Shaping a nanobody against a tryptophan synthase beta chain-like protein

The target is a gammaproteobacterial protein annotated as tryptophan synthase beta chain-like, and the sequence used here may be one domain of it. The site spans its N-terminal segment and helix, the face of a group of strands, and its C-terminal tail. The binder is a 119-residue nanobody.

Target: MRLIDNMVLEELFVQARSADRKRTHLLLHASHQEKVQRLLIAMVEGSYVEAHFHELPHQWEMFIVLQGEVQVCLHDEAGKVRQEQHFGPAHEAMIVELAPGDIHSVTCISERALLLEVKEGPFDPSFAKAFIQ

Starting nanobody: QVQLVESGGGLVQPGGSLRLSCAASGFTVRLYFMYWVRQAPGKGPEWLSHMSPLDGITKYTDSVKGRFTISRDNAKNTLYLQMNSLKPDDTAVYYCVALKDDFGAYLYWGQGTQVTVSS

Computed backbone of the complex, before any changes:
């Protein structure tokens, strides 16, 4: 049994506050070979995930807003917002499922938000974007 | 502003040992999936070992299992690779790699450190 306790969660929020993108993550799976990949995302107010879609045609994404509140927008190919929804424990929905082709953006609109994301694995590092120092 | 700086490479005789260090800044090593990867001349990258966040669960490729040990020092925010029983086939540039995945997967690579095993 592994506990992801409040001390770990507070560490994530400390990291998120200092990050340029005002968010950080914690991968919960033991290896990138796992078929079900799970991660926590800690966001603080002002964190914005720009409109994007997953290039891999099979890669669905689901996340649960465990704390706080996020706004999810769906965009058309011209970048216009077609649909907007708020998610969190205080809203009608806290679970979001996105199809691979959905062009979407995510904004943390509370002081902080904690998300659990589940996605199809395995992760192949050869398809990740690379930053070389 | 993620930064990874490897050090500790060099020339060593077969059967010798080296300890590589990877000093990290801009993030906390304990909270990230961390990898050691090597690339020999004319070959593709070989993913040698990783350490999971928090629990530090380790995994090794067969070619280094029992000889190499990945570890971290959270106080120094540093990842290590202890390499024992070195062979000429271990000659390569060794890279420290961090995986960031928050609505998109990104690999952060260090500059690499050369390890040469020869008589």
């Amino acid at each position: 049994m592994r506990l992801i306790d409040n001390m770990v969660l507070e560490e994530l929020f400390v990291q998120a506050r200092s990050a340029d993108r005002k968010r950080t993550h914690l991968l919960l799976h033991a290896s990138h070979q796992e078929k079900v990949q799970r991660l926590l995302i800690a966001m603080v107010e002002g964190s914005y995930v720009e409109a994007h879609f997953h290039e891999l045609p099979h890669q669905w994404e689901m996340f649960i807003v465990l704390q706080g509140e996020v706004q999810v927008c769906l965009h058309d190919e011209a970048g216009k917002v077609r649909q907007e929804q708020h998610f969190g424990p205080a809203h009608e929905a806290m679970i979001v499922e996105l199809a691979p082709g959905d062009i979407h953006s995510v904004t943390c609109i509370s002081e902080r938000a904690l998300l659990l994301e589940v996605k199809e694995g395995p992760f192949d590092p050869s398809f990740a974007k690379a930053f070389i120092q | 502003q993620v930064q990874l700086v490897e050090s500790g490479g060099g020339l060593v005789q077969p059967g010798g040992s080296l300890r590589l260090s990877c000093a990290a800044s801009g993030f906390t090593v304990r909270l990230y999936f961390m990898y050691w990867v090597r690339q020999a001349p004319g070959k593709g990258p070989e993913w040698l070992s990783h350490m999971s966040p928090l629990d530090g669960i380790t995994k090794y490729t067969d070619s280094v299992k029992g000889r190499f040990t990945i570890s971290r020092d959270n106080a120094k925010n540093t990842l290590y690779l202890q390499m024992n029983s070195l062979k000429p086939d271990d000659t390569a540039v060794y890279y420290c790699v961090a995986l960031k995945d928050d609505f998109g997967a990104y690999l952060y690579w260090g500059q690499g450190t050369q390890v040469t095993v020869s008589s």

Numbering runs sequentially along each chain and follows no antibody scheme. The structures are models, and every effect on binding is predicted from them rather than measured.

At the outset, the binder's CDR1 and CDR2 lie against the target's N-terminal region and the stretch from His25 to Ser31. CDR3 reaches across the strands, then pairs backbone to backbone with the tail.

The first mutant is L54I+Y106D. In CDR2, Leu54 rests on the target's Val8 and Leu26, while Tyr106 in CDR3 lies against the target's Lys129 and Phe131. The predicted consequence is weaker binding. The model finds no reliable pose, so there are no new contacts to read. Aspartate would be a poor substitute for a ring beside Phe131, but either mutation could be responsible.

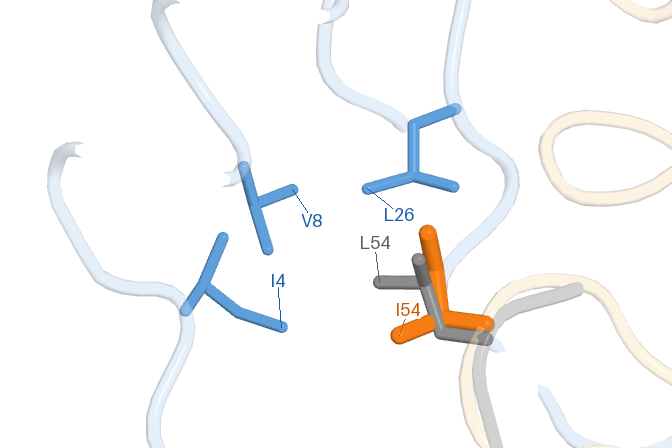
L54I laid onto the earlier pose, with the old side chain in gray, the new one in orange, and the target's Ile4, Val8 and Leu26 in blue. Dashes in these pictures mark polar contacts in a single prediction; some don't hold up in repeat predictions, and the text doesn't count them.

L31K+F33I alters CDR1, where Leu31 touches Leu12 and Gln15 of the target helix and Phe33 covers the target's Leu27, His29, Ala30 and Ser31. For this mutant, the computed affinity declines. Again the placement is uncertain. Lysine brings charge to a partly greasy patch, and isoleucine may be too short to span what the ring covered.

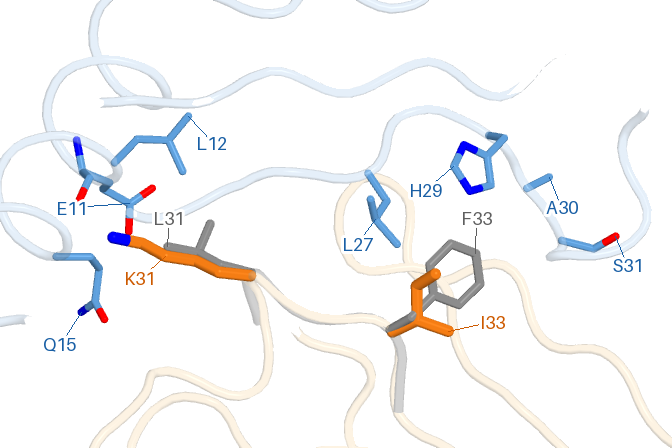
L31K+F33I laid onto the earlier pose, near the target's Leu12, Gln15, Leu27 and His29.

D101Y+F103W changes CDR3. Asp101 forms a salt bridge with the target's Lys119, and Phe103 sits in a target pocket lined by Ile41, Val49, Phe63, Val106 and Leu115. The substitutions enhance predicted affinity, and both are carried forward. Tyr101 packs against the target's His25, Leu27 and Leu39, with hydrogen bonds to Glu55, Lys119 and, through the backbone, His25. Trp103 keeps much of the pocket and adds a hydrogen bond to the target's His52. Rings that offer both surface and a polar group seem to suit this mixed face, though their shares cannot be separated.

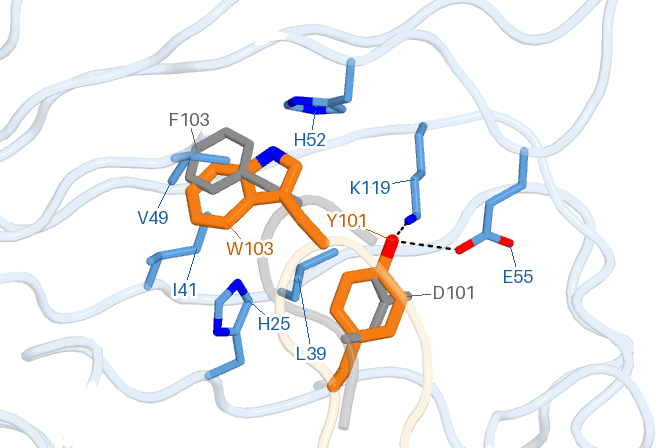
D101Y+F103W among the target's His25, Leu39, Ile41, Val49, His52 and Lys119.

In F33Y+G104Y, Phe33 starts against the target's Leu27 and the loop from His29 to His32, and CDR3's Gly104 only grazes the target's Glu55. Following these mutations, the nanobody is expected to bind far less tightly than the best design so far. No convincing pose emerges. The added hydroxyl may crowd the target loop, or CDR3 may need glycine's flexibility just after the pocket residue.

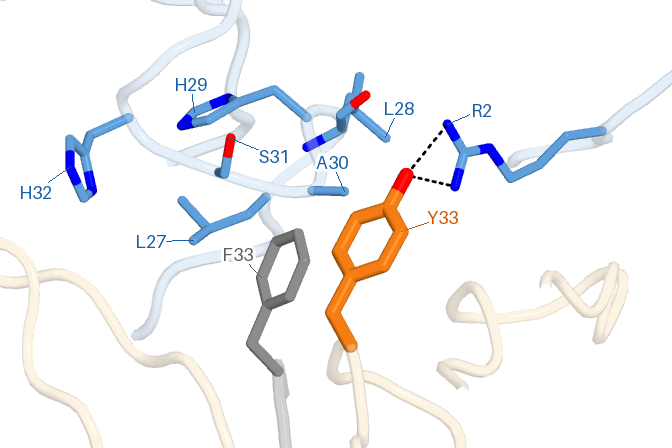
F33Y beside the target's Leu27 and the loop from His29 to His32.

R30V+Y101N replaces CDR1's Arg30, which pairs with the target's Glu11, and Tyr101, which lies on the target's His25, Leu27 and Leu39. With both installed, the nanobody is predicted to be a much poorer binder. The complex cannot be modelled with confidence. Valine cannot form the salt bridge and asparagine cannot fill the ring's space, so both are plausible causes.

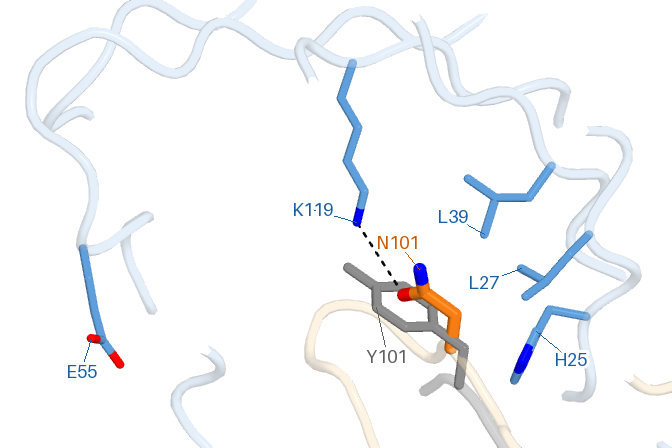
Y101N near the target's His25, Leu27, Leu39, Glu55 and Lys119.

Y101K+D102S changes the same tyrosine along with its neighbor Asp102, which forms salt bridges to the target's Arg21 and Arg23. Computed binding strength is far lower than for the best design so far. There is no dependable pose, but the charges suggest a reason: an acid is removed beside the target's arginines, and a positive charge is added near its Lys119.

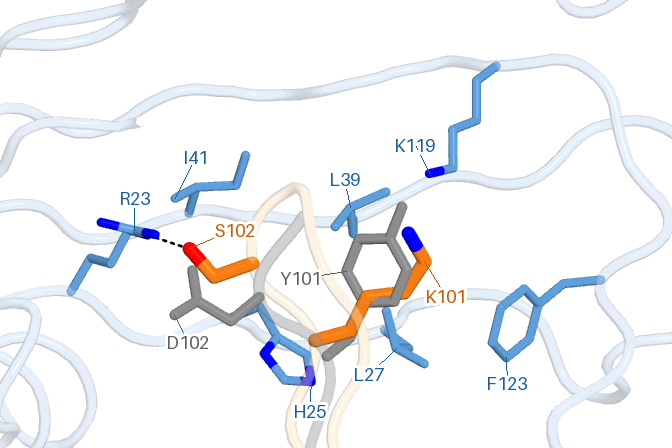
Y101K+D102S near the target's Arg23, His25, Leu39 and Lys119.

L54I+W103M revisits Leu54, on the target's Val8 and Leu26, and changes Trp103, which fills the pocket and hydrogen-bonds to the target's His52. The result is weaker predicted binding. Ile54 keeps leucine's partners, whereas Met103 retains only the target's Val49 and His52 and loses the hydrogen bond. An underfilled pocket is the likelier cause.

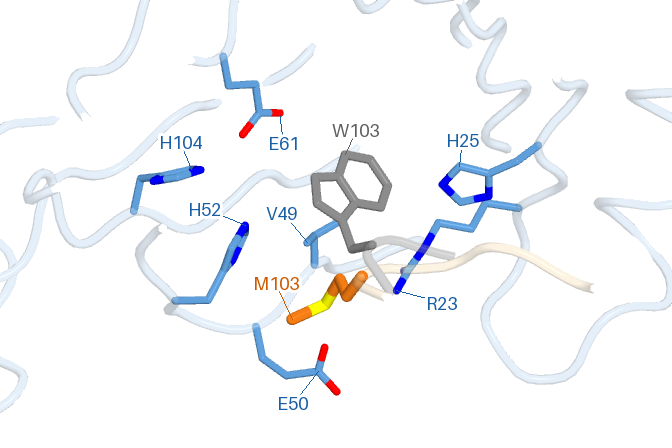
W103M near the target's Arg23, His25, Val49 and His52.

Next comes L31F+D55F. Leu31 now touches the target's Glu11 and Leu26, and CDR2's Asp55 makes a salt bridge with the target's Arg2. For this mutant, modelled affinity improves, and it becomes the best design so far. Phe31 settles on the target helix at Val8, Glu11 and Leu12, while Phe55 spreads over the target's Arg2, Leu3 and Ile4. The added nonpolar contact apparently outweighs the lost salt bridge and some CDR1 hydrogen bonds.

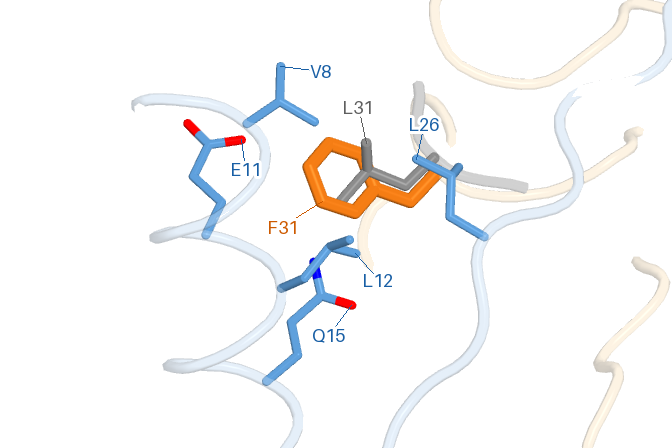
L31F against the target's Val8, Glu11, Leu12, Gln15 and Leu26.

F33M+A105L changes Phe33, on the target's Leu27 and adjoining loop, and CDR3's Ala105, which touches the target's Phe123 and Ala128 and shares a backbone hydrogen bond with Lys129. The pair raises predicted affinity and is kept. Met33 holds most of the ring's contacts, Leu105 keeps Phe123 and the backbone bond, and the binder's His50 and Lys59 make new contacts with the target's Ser31. The contacts do not clearly explain the gain. Flexible methionine may fit the loop better, or leucine may cover Phe123 more fully.

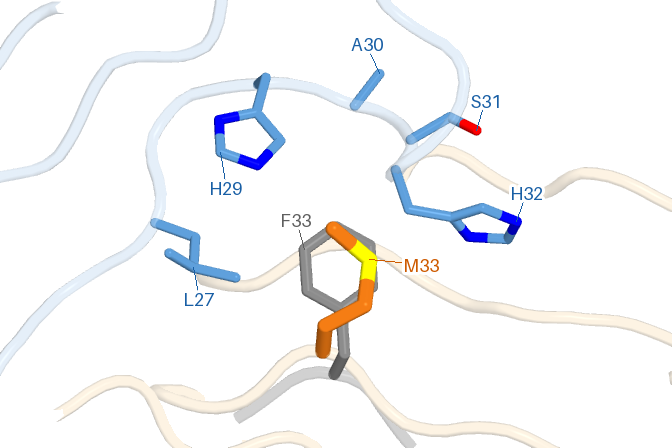
F33M beside the target's Leu27, His29, Ala30, Ser31 and His32.

F55G+K100E replaces Phe55, which covers the target's Arg2, Leu3 and Ile4, and CDR3's Lys100, which has no consistent partner. After these mutations, the nanobody should bind less tightly, according to the prediction. Gly55 scarcely reaches the target's Arg2, the binder's Ile57 loses that residue too, and Glu100 only brushes the target's His25. Uncovering the N-terminal patch probably accounts for the decline.

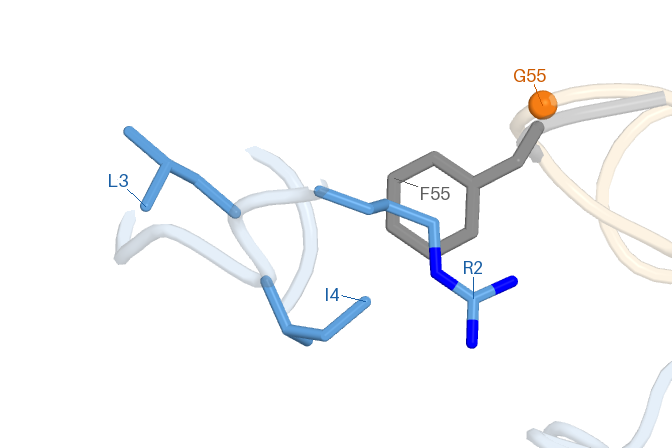
F55G near the target's Arg2, Leu3 and Ile4.

F31Y+Y35L takes in Phe31, nestled between the target helix and Leu26, and CDR1's Tyr35, which packs against and hydrogen-bonds to the target's His32. With these installed, the nanobody is a poorer binder in the model. Tyr31 loses the target's Val8 and Leu26, and Leu35 hardly reaches His32. A hydroxyl may be unwelcome at the greasy end of the first site and useful at the second.

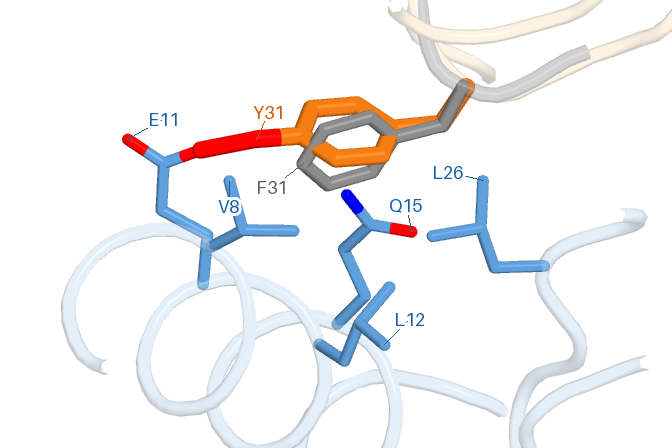
F31Y near the target's Val8, Glu11, Leu12, Gln15 and Leu26.

In Y32T+L105G, CDR1's Tyr32 has no stable contact to begin with, while Leu105 leans on the target's Phe123. Predicted binding strength falls below that of the best design so far. Thr32 finds no partner either, and Gly105 keeps the backbone bond to the target's Lys129 but leaves Phe123. That lost packing, perhaps with a floppier CDR3, is the simplest explanation.

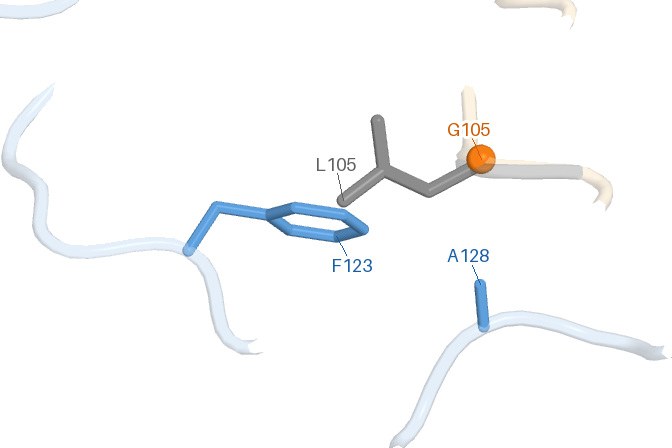
L105G near the target's Phe123 and Ala128.

Y101F+L107M makes conservative changes in CDR3. Tyr101 now hydrogen-bonds to the target's Glu117, and Leu107 touches the target's Ala128 while its backbone pairs with Lys129 and Phe131. The computed effect is weakened binding. Phe101 still packs well but cannot bond to Glu117, whereas Met107 keeps leucine's contacts and adds the target's Pro125. This points to the missing hydroxyl, without isolating it.

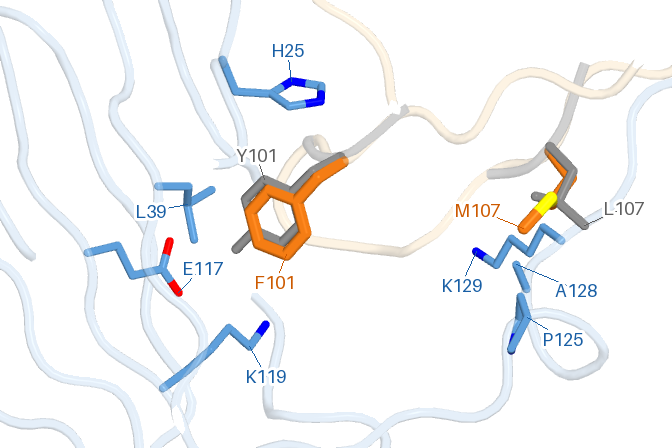
Y101F+L107M among the target's His25, Leu39, Glu117, Lys119, Pro125 and Ala128.

Y32R+K100E changes Tyr32 and Lys100, neither of which holds a lasting contact with the target. Predicted affinity improves, and both mutations are carried forward. Arg32 hydrogen-bonds to the target's Thr24 and the backbone of His25, and Glu100 forms a salt bridge with the target's Arg21. Both also pack on His25. Glu100 made no such bridge in the mutant with Gly55, so its value may depend on its surroundings, perhaps on Arg32.

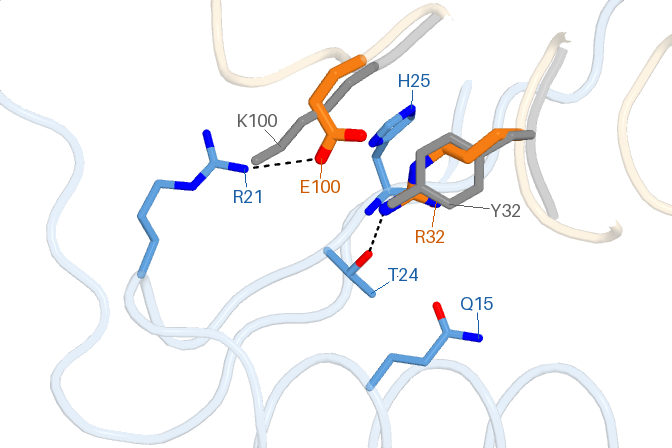
Y32R+K100E beside the target's Gln15, Arg21, Thr24 and His25.

Y35V+F55M replaces Tyr35, on the target's His32, and Phe55, on the target's Arg2 and Ile4. The substitutions sharply reduce predicted affinity. Val35 has no regular partner, Met55 keeps only Arg2, and the binder's Ile57 and Lys59 lose contacts nearby. Removing both rings seems to loosen this whole side of the interface.

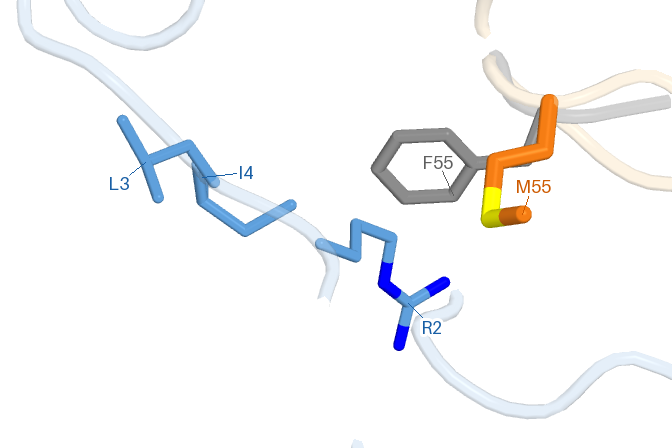
F55M near the target's Arg2, Leu3 and Ile4.

F55M+Y106L combines the same change at Phe55 with one at Tyr106, which lies on the target's Lys129 and Phe131. This nanobody is expected to bind less tightly than the best design so far. Met55 again misses the target's Ile4, and Leu106 keeps Phe131 but not Lys129. The decline is smaller than when F55M came with Y35V, suggesting that Tyr35 is harder to spare.

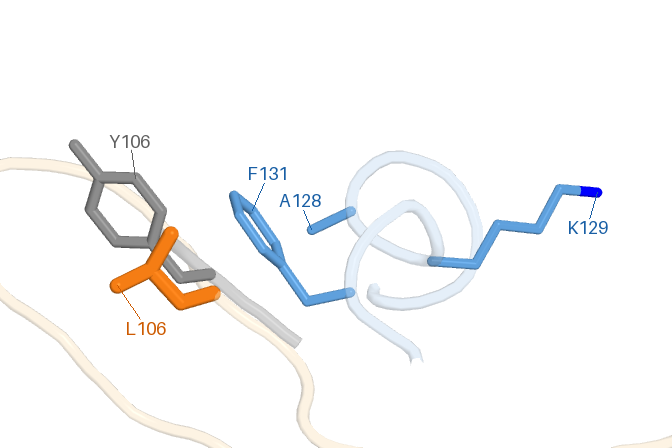
Y106L near the target's Ala128, Lys129 and Phe131.

M33F+W103F restores two starting residues. Met33 touches the target's Leu27, Ala30 and Ser31, and Trp103 now packs on the target's Ile41, Met43, Val49, His52 and Val106, with a hydrogen bond to Glu61. With the phenylalanines back, the nanobody is predicted to be a far poorer binder. Phe33 regains the target's His29, but Phe103 shifts toward Arg23 and His25, giving up Ile41, Met43, Val106 and the hydrogen bond. The binder's Arg32 also loses His25. The poorer fit in the pocket probably matters most.

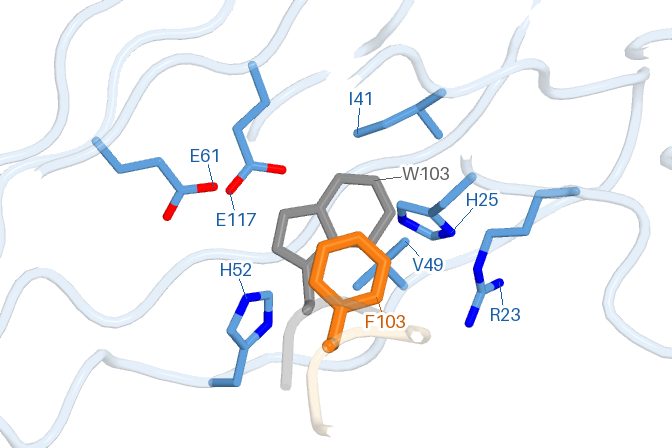
W103F among the target's Arg23, His25, Ile41, Val49, His52 and Glu61.

S52K+Y106L changes CDR2's Ser52, tucked against the target's Ala30, and Tyr106 on the target's tail. Modelled binding strength is far lower than for the best design so far. No trustworthy pose is found. Since Y106L appeared earlier in a mutant that kept its pose, the likelier culprit is a long, charged lysine in a space suited to serine.

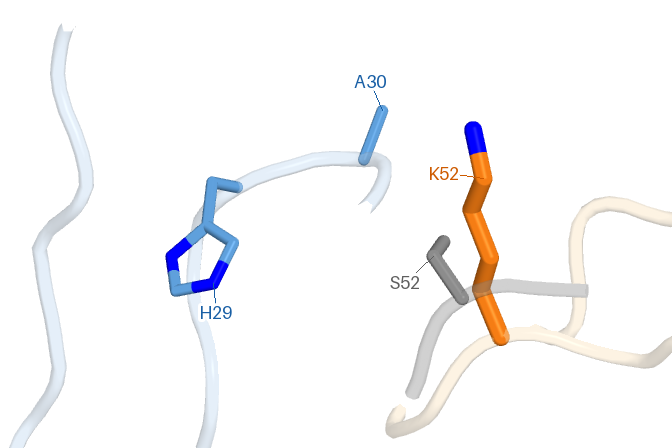
S52K beside the target's His29 and Ala30.

The best design overall carries L31F+Y32R+F33M+D55F+K100E+D101Y+F103W+A105L. It is predicted to bind far better than the starting nanobody, although confidence in its modelled interface is only moderate.

Final nanobody: QVQLVESGGGLVQPGGSLRLSCAASGFTVRFRMMYWVRQAPGKGPEWLSHMSPLFGITKYTDSVKGRFTISRDNAKNTLYLQMNSLKPDDTAVYYCVALEYDWGLYLYWGQGTQVTVSS

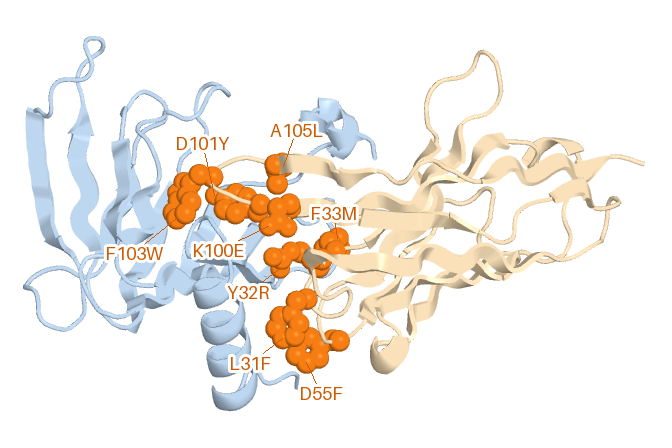
The final complex, with the target in pale blue, the binder in pale orange, and side chains that differ from the start as orange spheres.

Mutations were always made in pairs, so preferences at single positions are inferences. In CDR3, the predictions favor large rings that can also hydrogen-bond: Trp103 in the pocket around the target's Ile41 and Val49, and Tyr101 reaching its Glu117. Acids at binder positions 100 and 102 suit the target's Arg21 and Arg23. Further along, the models favor Leu105 on the target's Phe123 and Tyr106 on its Lys129 and Phe131, with the backbone pairing to the tail left intact.

In CDR1 and CDR2, they favor phenylalanines at 31 and 55 for the target's helix and N-terminus, with Leu54 on its Val8 and Leu26. Arginines at 30 and 32 serve the target's Glu11 and its Thr24 and His25, while Met33, Tyr35 and a small residue at 52 fit around the loop from Ala30 to His32. The changes to avoid, by these predictions, are shrinking the aromatic anchors, removing the hydroxyl of Tyr101, adding one at 31, and placing lysine at 31, 52 or 101.